A glutamate on a short helix sits at the heart of this site on ThiS, a thiamine biosynthesis protein from Thermoprotei. Around it lie hydrophobic side chains, a nearby strand and the loops that flank both. The binder is a nanobody, and residues are numbered sequentially along each chain rather than by an antibody scheme.

Target: MVKVIILPNGDEVSIKFSRPVRLINVLKELGFNPEGVVALRGDELITEDDVVSDDDLLKLIKVRSFG

Starting nanobody: QVQLQESGGGLVMTGGSLRLSCAVSGRTSSVDRLAWFRQAPGKEREFVSGMVVVSGATYSADSVKDRFTISRDKTKNTVYLQMNSLKPEDTAVYYCAAATTYTLNGYDDEKAYDYWGQGTQVTVSS

All structures and binding changes here come from computer predictions for each variant, and none is measured.

At the start, the binder's R33, in CDR1, forms a salt bridge with that glutamate, the target's E29. CDR2 covers target residues L30 to F32, while CDR3 reaches from the strand at V13 and I15 across to the helix. Each trial alters the best design so far, initially this one.

## Trial 1: Y59N/Y102S

The predicted verdict on Y59N/Y102S is essentially unchanged binding. In CDR2, position 59 loses its hydrogen bond to the target's K28 backbone. In CDR3, serine gives up the tyrosine's contacts with target V13 and L30, but still touches I15, keeps the backbone bond to K16 and adds one to S14. Backbone pairing may offset the losses. Neither change is kept.

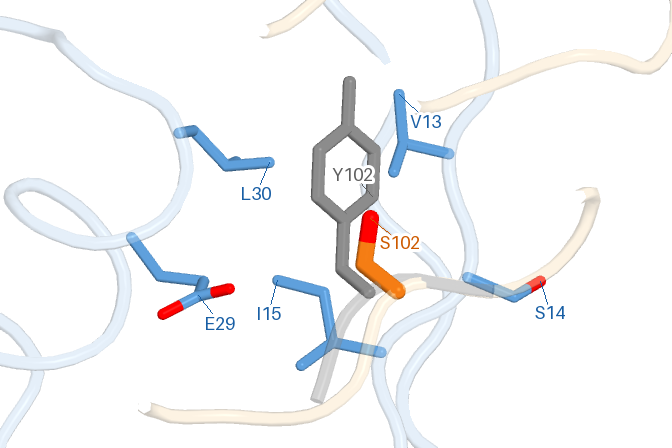
Y102S beside target V13, S14, I15 and L30, with the old side chain gray, the new one orange and target residues blue. Dashes in these pictures mark polar contacts in a single prediction; the text goes by what most predictions agree on, which may be fewer bonds.

## Trial 2: D32W/S55I

With D32W/S55I, predicted binding comes out weaker than for the best design so far, and the binder cannot be placed reliably. D32 had no steady contact, whereas S55 hydrogen-bonded to the target's L30 backbone and lay against G31 and F32. Isoleucine lacks that hydroxyl, though the bulky tryptophan could also be responsible.

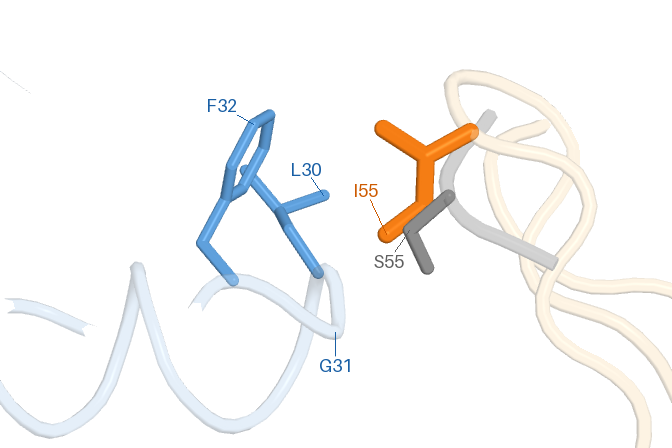
S55I near target L30, G31 and F32.

## Trial 3: Y107W

The Y107W variant's modelled binding underperforms the best design so far. This CDR3 tyrosine only grazed the target's E29, yet with tryptophan the binding arrangement becomes uncertain. So light a contact does not explain the loss; perhaps the tyrosine supports the loop's shape.

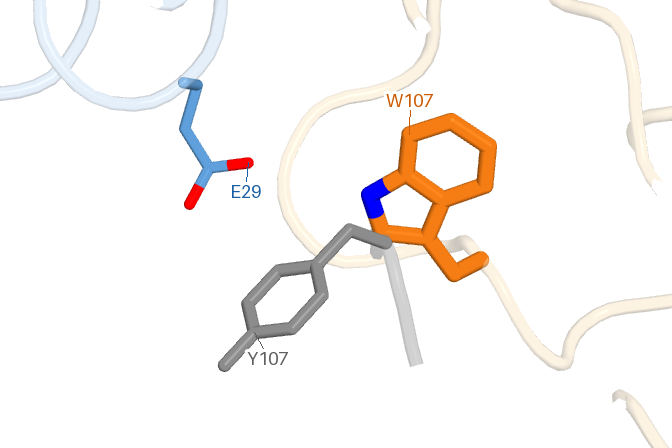
Y107W and target E29.

## Trial 4: V52H/A57Q

After V52H/A57Q, the binder is predicted to bind more loosely, and no dependable complex emerges. In CDR2, V52 rested on the target's L30 and A57 on G31. Both replacements are larger and more polar, which may suit this close, nonpolar contact poorly.

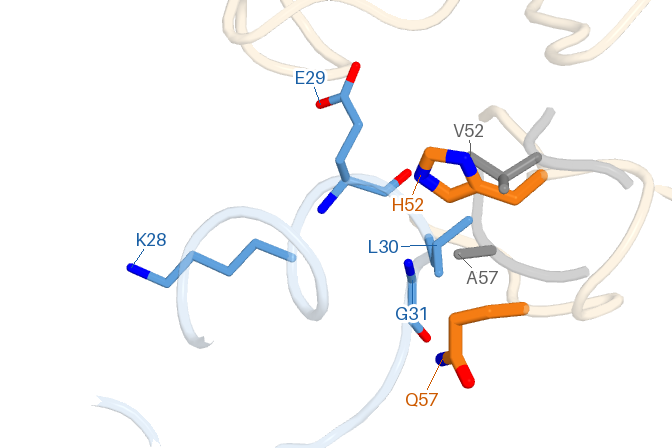
V52H/A57Q around target L30 and G31.

## Trial 5: T103D/L104F

Evaluated with T103D/L104F, the binder is expected to bind more weakly, and its position is unresolved. In CDR3, T103 brushed the target's K16 and E29, while L104 nestled among F17, V21, N25 and E29. Aspartate might be repelled by E29, but this pair cannot separate that effect from the new ring's.

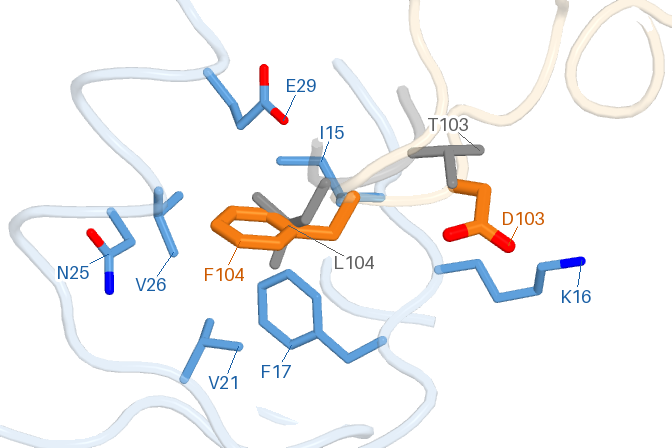
T103D/L104F among target K16, F17, V21, N25 and E29.

## Trial 6: T103D/L104W

For T103D/L104W, the computed outcome is negative for binding, again without a trustworthy placement. The shared aspartate is a natural suspect, although tryptophan may also be too large for the leucine's place beside target F17 and V21.

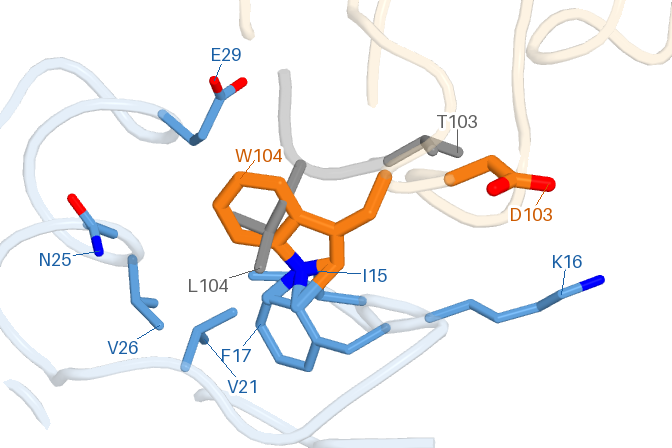
T103D/L104W among target K16, F17, V21, N25 and E29.

## Trial 7: L104Y

The predicted verdict on L104Y is about the same binding. Tyrosine keeps the leucine's neighbors on the target and adds a backbone hydrogen bond with K16, while contacts shift in CDR1 and CDR2. The change is not kept, but it shows that a ring can fit here, strengthening the suspicion against T103D.

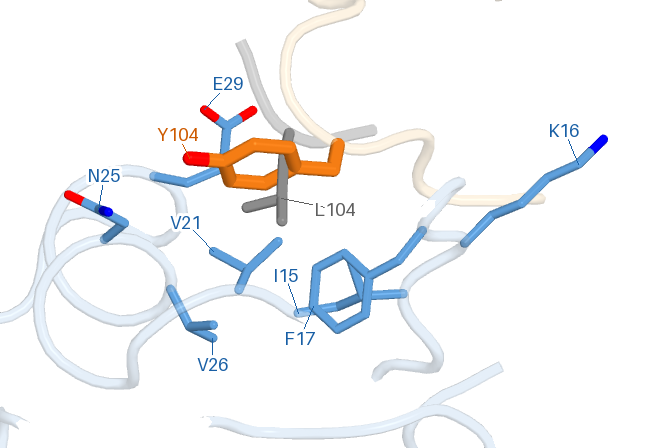
L104Y beside target K16, F17, V21, N25 and E29.

## Trial 8: S55T/L104T

With S55T/L104T, modelled binding comes out weaker, and the docking is uncertain. Threonine at 55 retains a hydroxyl but adds a branch close to the target's G31. At 104 it brings a polar group toward F17 and V21. Either could be costly.

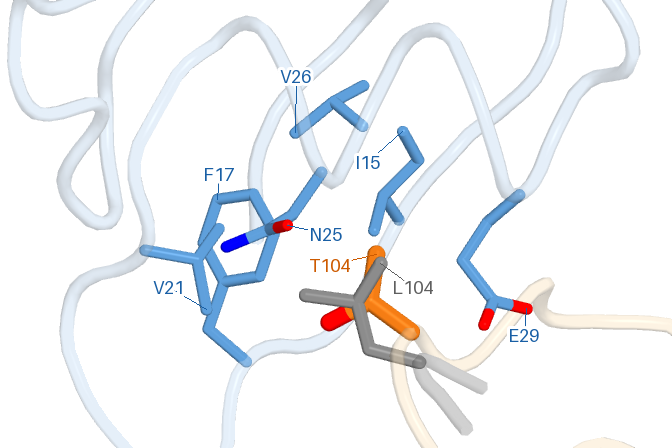
L104T facing target F17, V21, N25 and E29.

## Trial 9: D32N/L104V

The D32N/L104V variant's predicted binding parallels the best design so far. Position 32 still has no lasting contact. Valine no longer reaches target N25 or E29, but holds F17 and V21 and gains the backbone bond with K16, suggesting that the hydrophobic side of this patch matters most. The starting design stays.

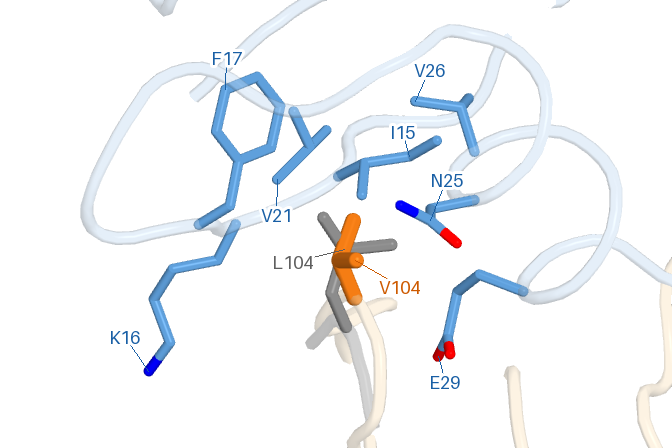
L104V near target K16, F17 and V21.

## Trial 10: R33Y/V54W

After R33Y/V54W, the binder is expected to bind more loosely, with no reliable fit to inspect. Tyrosine cannot reproduce the salt bridge to the target's E29, and tryptophan may crowd V13, L30 and F32, where the valine sat. Their individual costs are unknown.

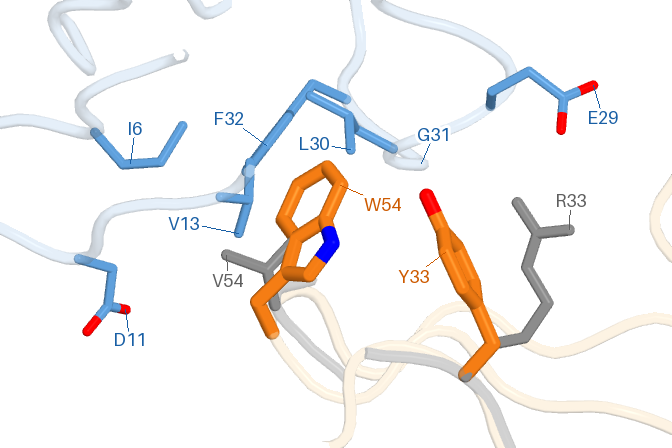
R33Y/V54W laid onto the earlier design's pose, near target V13, E29, L30 and F32.

## Trial 11: V54D/S55W

Evaluated with V54D/S55W, the binder is predicted to bind more weakly and finds no convincing position. Aspartate would put a charge against the target's hydrophobic V13, L30 and F32. Tryptophan replaces the small serine that bonded to the L30 backbone. Either could disrupt CDR2's fit.

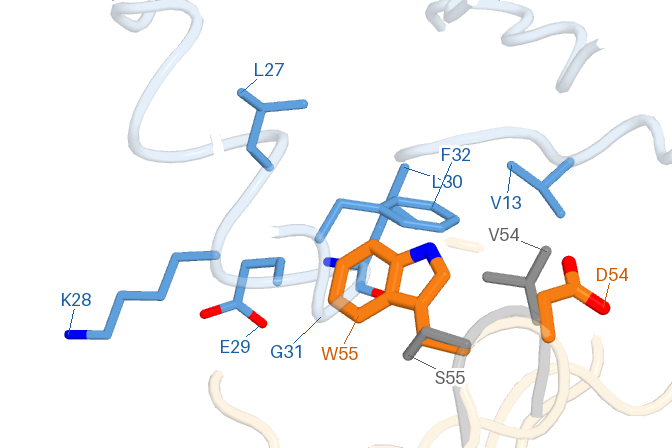
V54D/S55W laid onto the earlier design's pose, near target V13, L30, G31 and F32.

## Trial 12: T103I

For T103I, the computed outcome is negative for binding, and the complex is poorly defined. Isoleucine keeps threonine's branching but lacks its hydroxyl. The threonine's faint contacts with target K16 and E29 offer no clear explanation.

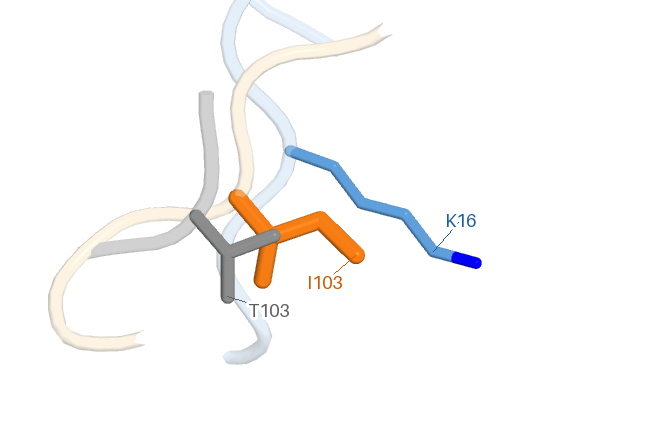
T103I beside target K16.

## Trial 13: T101I/Y102I

The predicted verdict on T101I/Y102I is greatly improved binding. T101 only skimmed the target's M1 and K16, whereas I101 lies against both, and against S14. I102 lets go of L30 but keeps V13 and I15, and its backbone bonds to S14 as well as K16. Elsewhere, binder D32 gains contact with V13, and R33 and Y59 with E29.

Isoleucine favors an extended backbone, so the pair plausibly helps CDR3 lie along the target's strand while burying nonpolar surface. Neither change can be credited alone. Both are carried forward in the new best design so far.

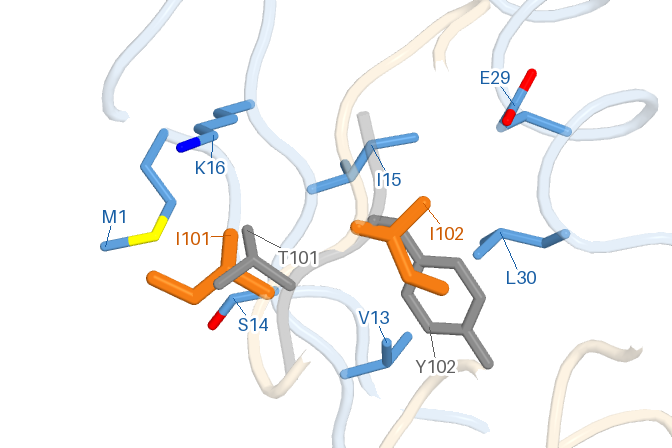
T101I/Y102I along target M1, V13, S14, I15 and K16.

## Trial 14: G106E

With G106E, predicted binding comes out far weaker than for the best design so far. This CDR3 position grazes the target's E29 both before and after, and binder R33 loses some contact with E29. Such small shifts hardly explain the drop. The loop may need glycine's flexibility, or the added charge may be unwelcome.

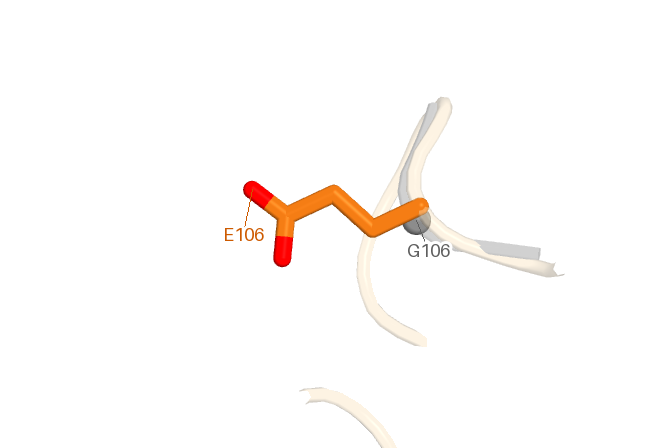
G106E, with no target residue close enough to be drawn.

## Trial 15: Y59K/T103K

The Y59K/T103K variant's modelled binding roughly matches the best design so far. K59 loses the tyrosine's hydrogen bonds to the target's K28 and E29 backbone, and K103 only brushes K16 and E29, where threonine rested on K16. As in trial 1, Y59 appears dispensable. Neither lysine is kept.

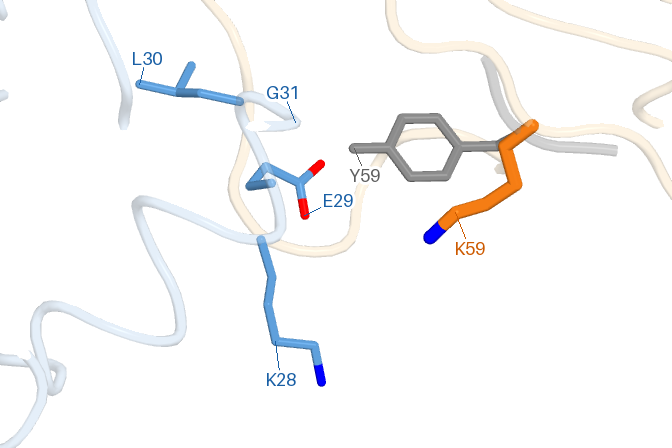
Y59K near target K28 and E29.

## Trial 16: N105D

After N105D, the binder is predicted to bind more tightly. This CDR3 residue keeps its backbone hydrogen bond to the target's E29 and gains a salt bridge with R19, while binder L104 picks up contact with I15. The attraction to R19 plausibly outweighs having a like charge near E29. N105D joins the best design so far.

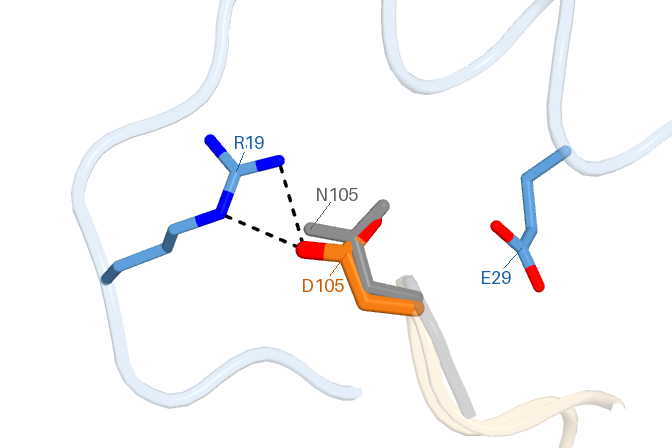
N105D with target R19 and E29.

## Trial 17: D32A/L104F

Evaluated with D32A/L104F, the binder is expected to bind more strongly than the best design so far. F104 keeps the backbone bond with target K16 and the contacts with F17, V21, N25 and E29, but leaves I15, where binder I102 gains contact. A32 only grazes V13, and R33 and V54 shed some contacts.

The contacts alone do not explain the gain. The ring may fill its patch better, or removing a charge beside the target's V13 may help. Both changes are carried forward.

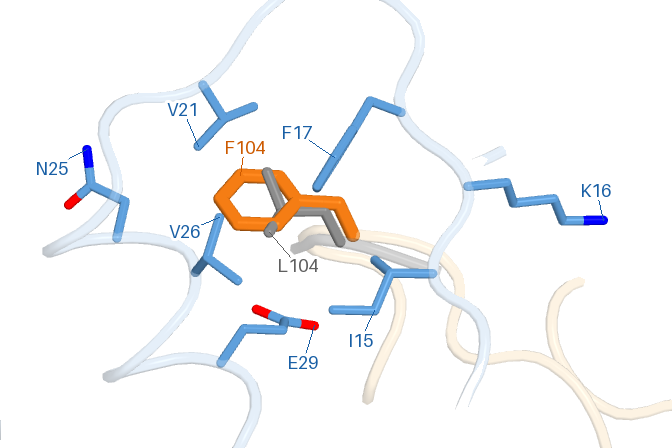
L104F among target K16, F17, V21, N25 and E29.

## Trial 18: I102K

For I102K, the computed outcome is strongly negative for binding, and the binder loses its well-defined position. Isoleucine covered the target's V13 and I15 and paired with the S14 and K16 backbone. Since tyrosine and even serine were accommodated earlier, the likely problem is a charge on this hydrophobic patch.

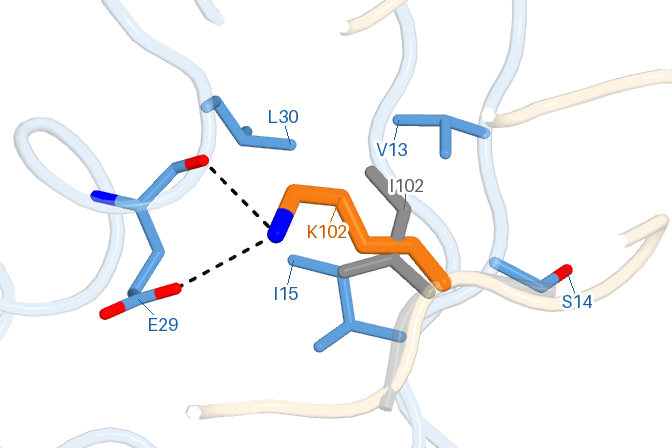
I102K near target V13, S14 and I15.

## Trial 19: T103I

The predicted verdict on T103I this time is roughly unchanged binding. Isoleucine rests on the target's K16 as threonine did, while binder I101 loses its contact there. The same change was unfavorable in trial 12, so the remodelled CDR3 may be more forgiving. Threonine stays.

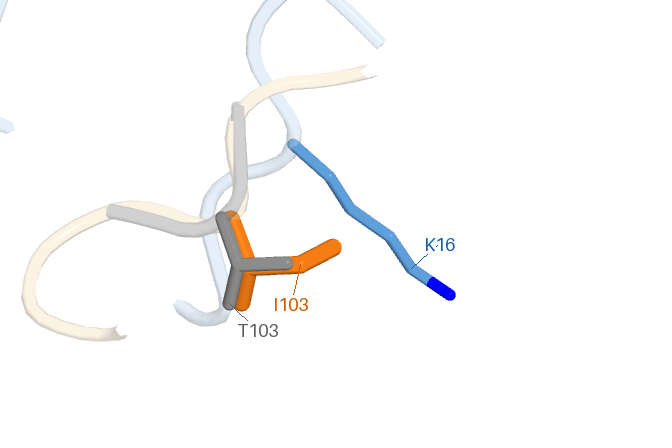
T103I next to target K16.

## What this target wants

The best design overall comes from trial 17. It carries D32A/T101I/Y102I/L104F/N105D and has a confidently modelled interface, with predicted binding far stronger than at the start.

Final nanobody: QVQLQESGGGLVMTGGSLRLSCAVSGRTSSVARLAWFRQAPGKEREFVSGMVVVSGATYSADSVKDRFTISRDKTKNTVYLQMNSLKPEDTAVYYCAAATIITFDGYDDEKAYDYWGQGTQVTVSS

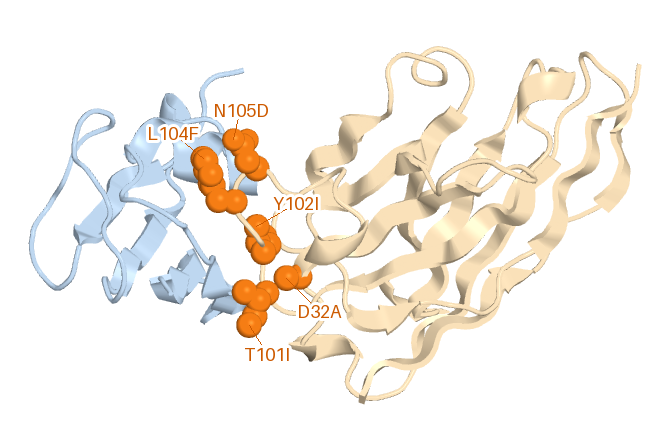
The whole final complex, with the target pale blue, the binder pale orange and side chains that differ from the start as orange spheres.

Above all, the predictions favor a CDR3 that pairs with the target's backbone at S14 and K16 and covers the adjacent hydrophobic surface. Isoleucines at binder positions 101 and 102 do this well together. Position 104 suits a largely nonpolar side chain against target F17 and V21, with phenylalanine in the best design and leucine, valine and tyrosine also accommodated. Aspartate is favored at 105, although its salt bridge to R19 is not evident in the final model.

Around the target's E29 to F32, the predictions favor keeping binder R33 for its salt bridge and the compact V52, V54, S55 and A57 for a close fit, though these were only changed in pairs. Y59 seems optional, and tolerance at 103 depends on the rest of the design.

The clearest changes to avoid are lysine at 102, glutamate at 106 and tryptophan at 107. Aspartate at 103 and added bulk at binder positions 52, 54, 55 and 57 also look unfavorable, on the weaker evidence of paired changes.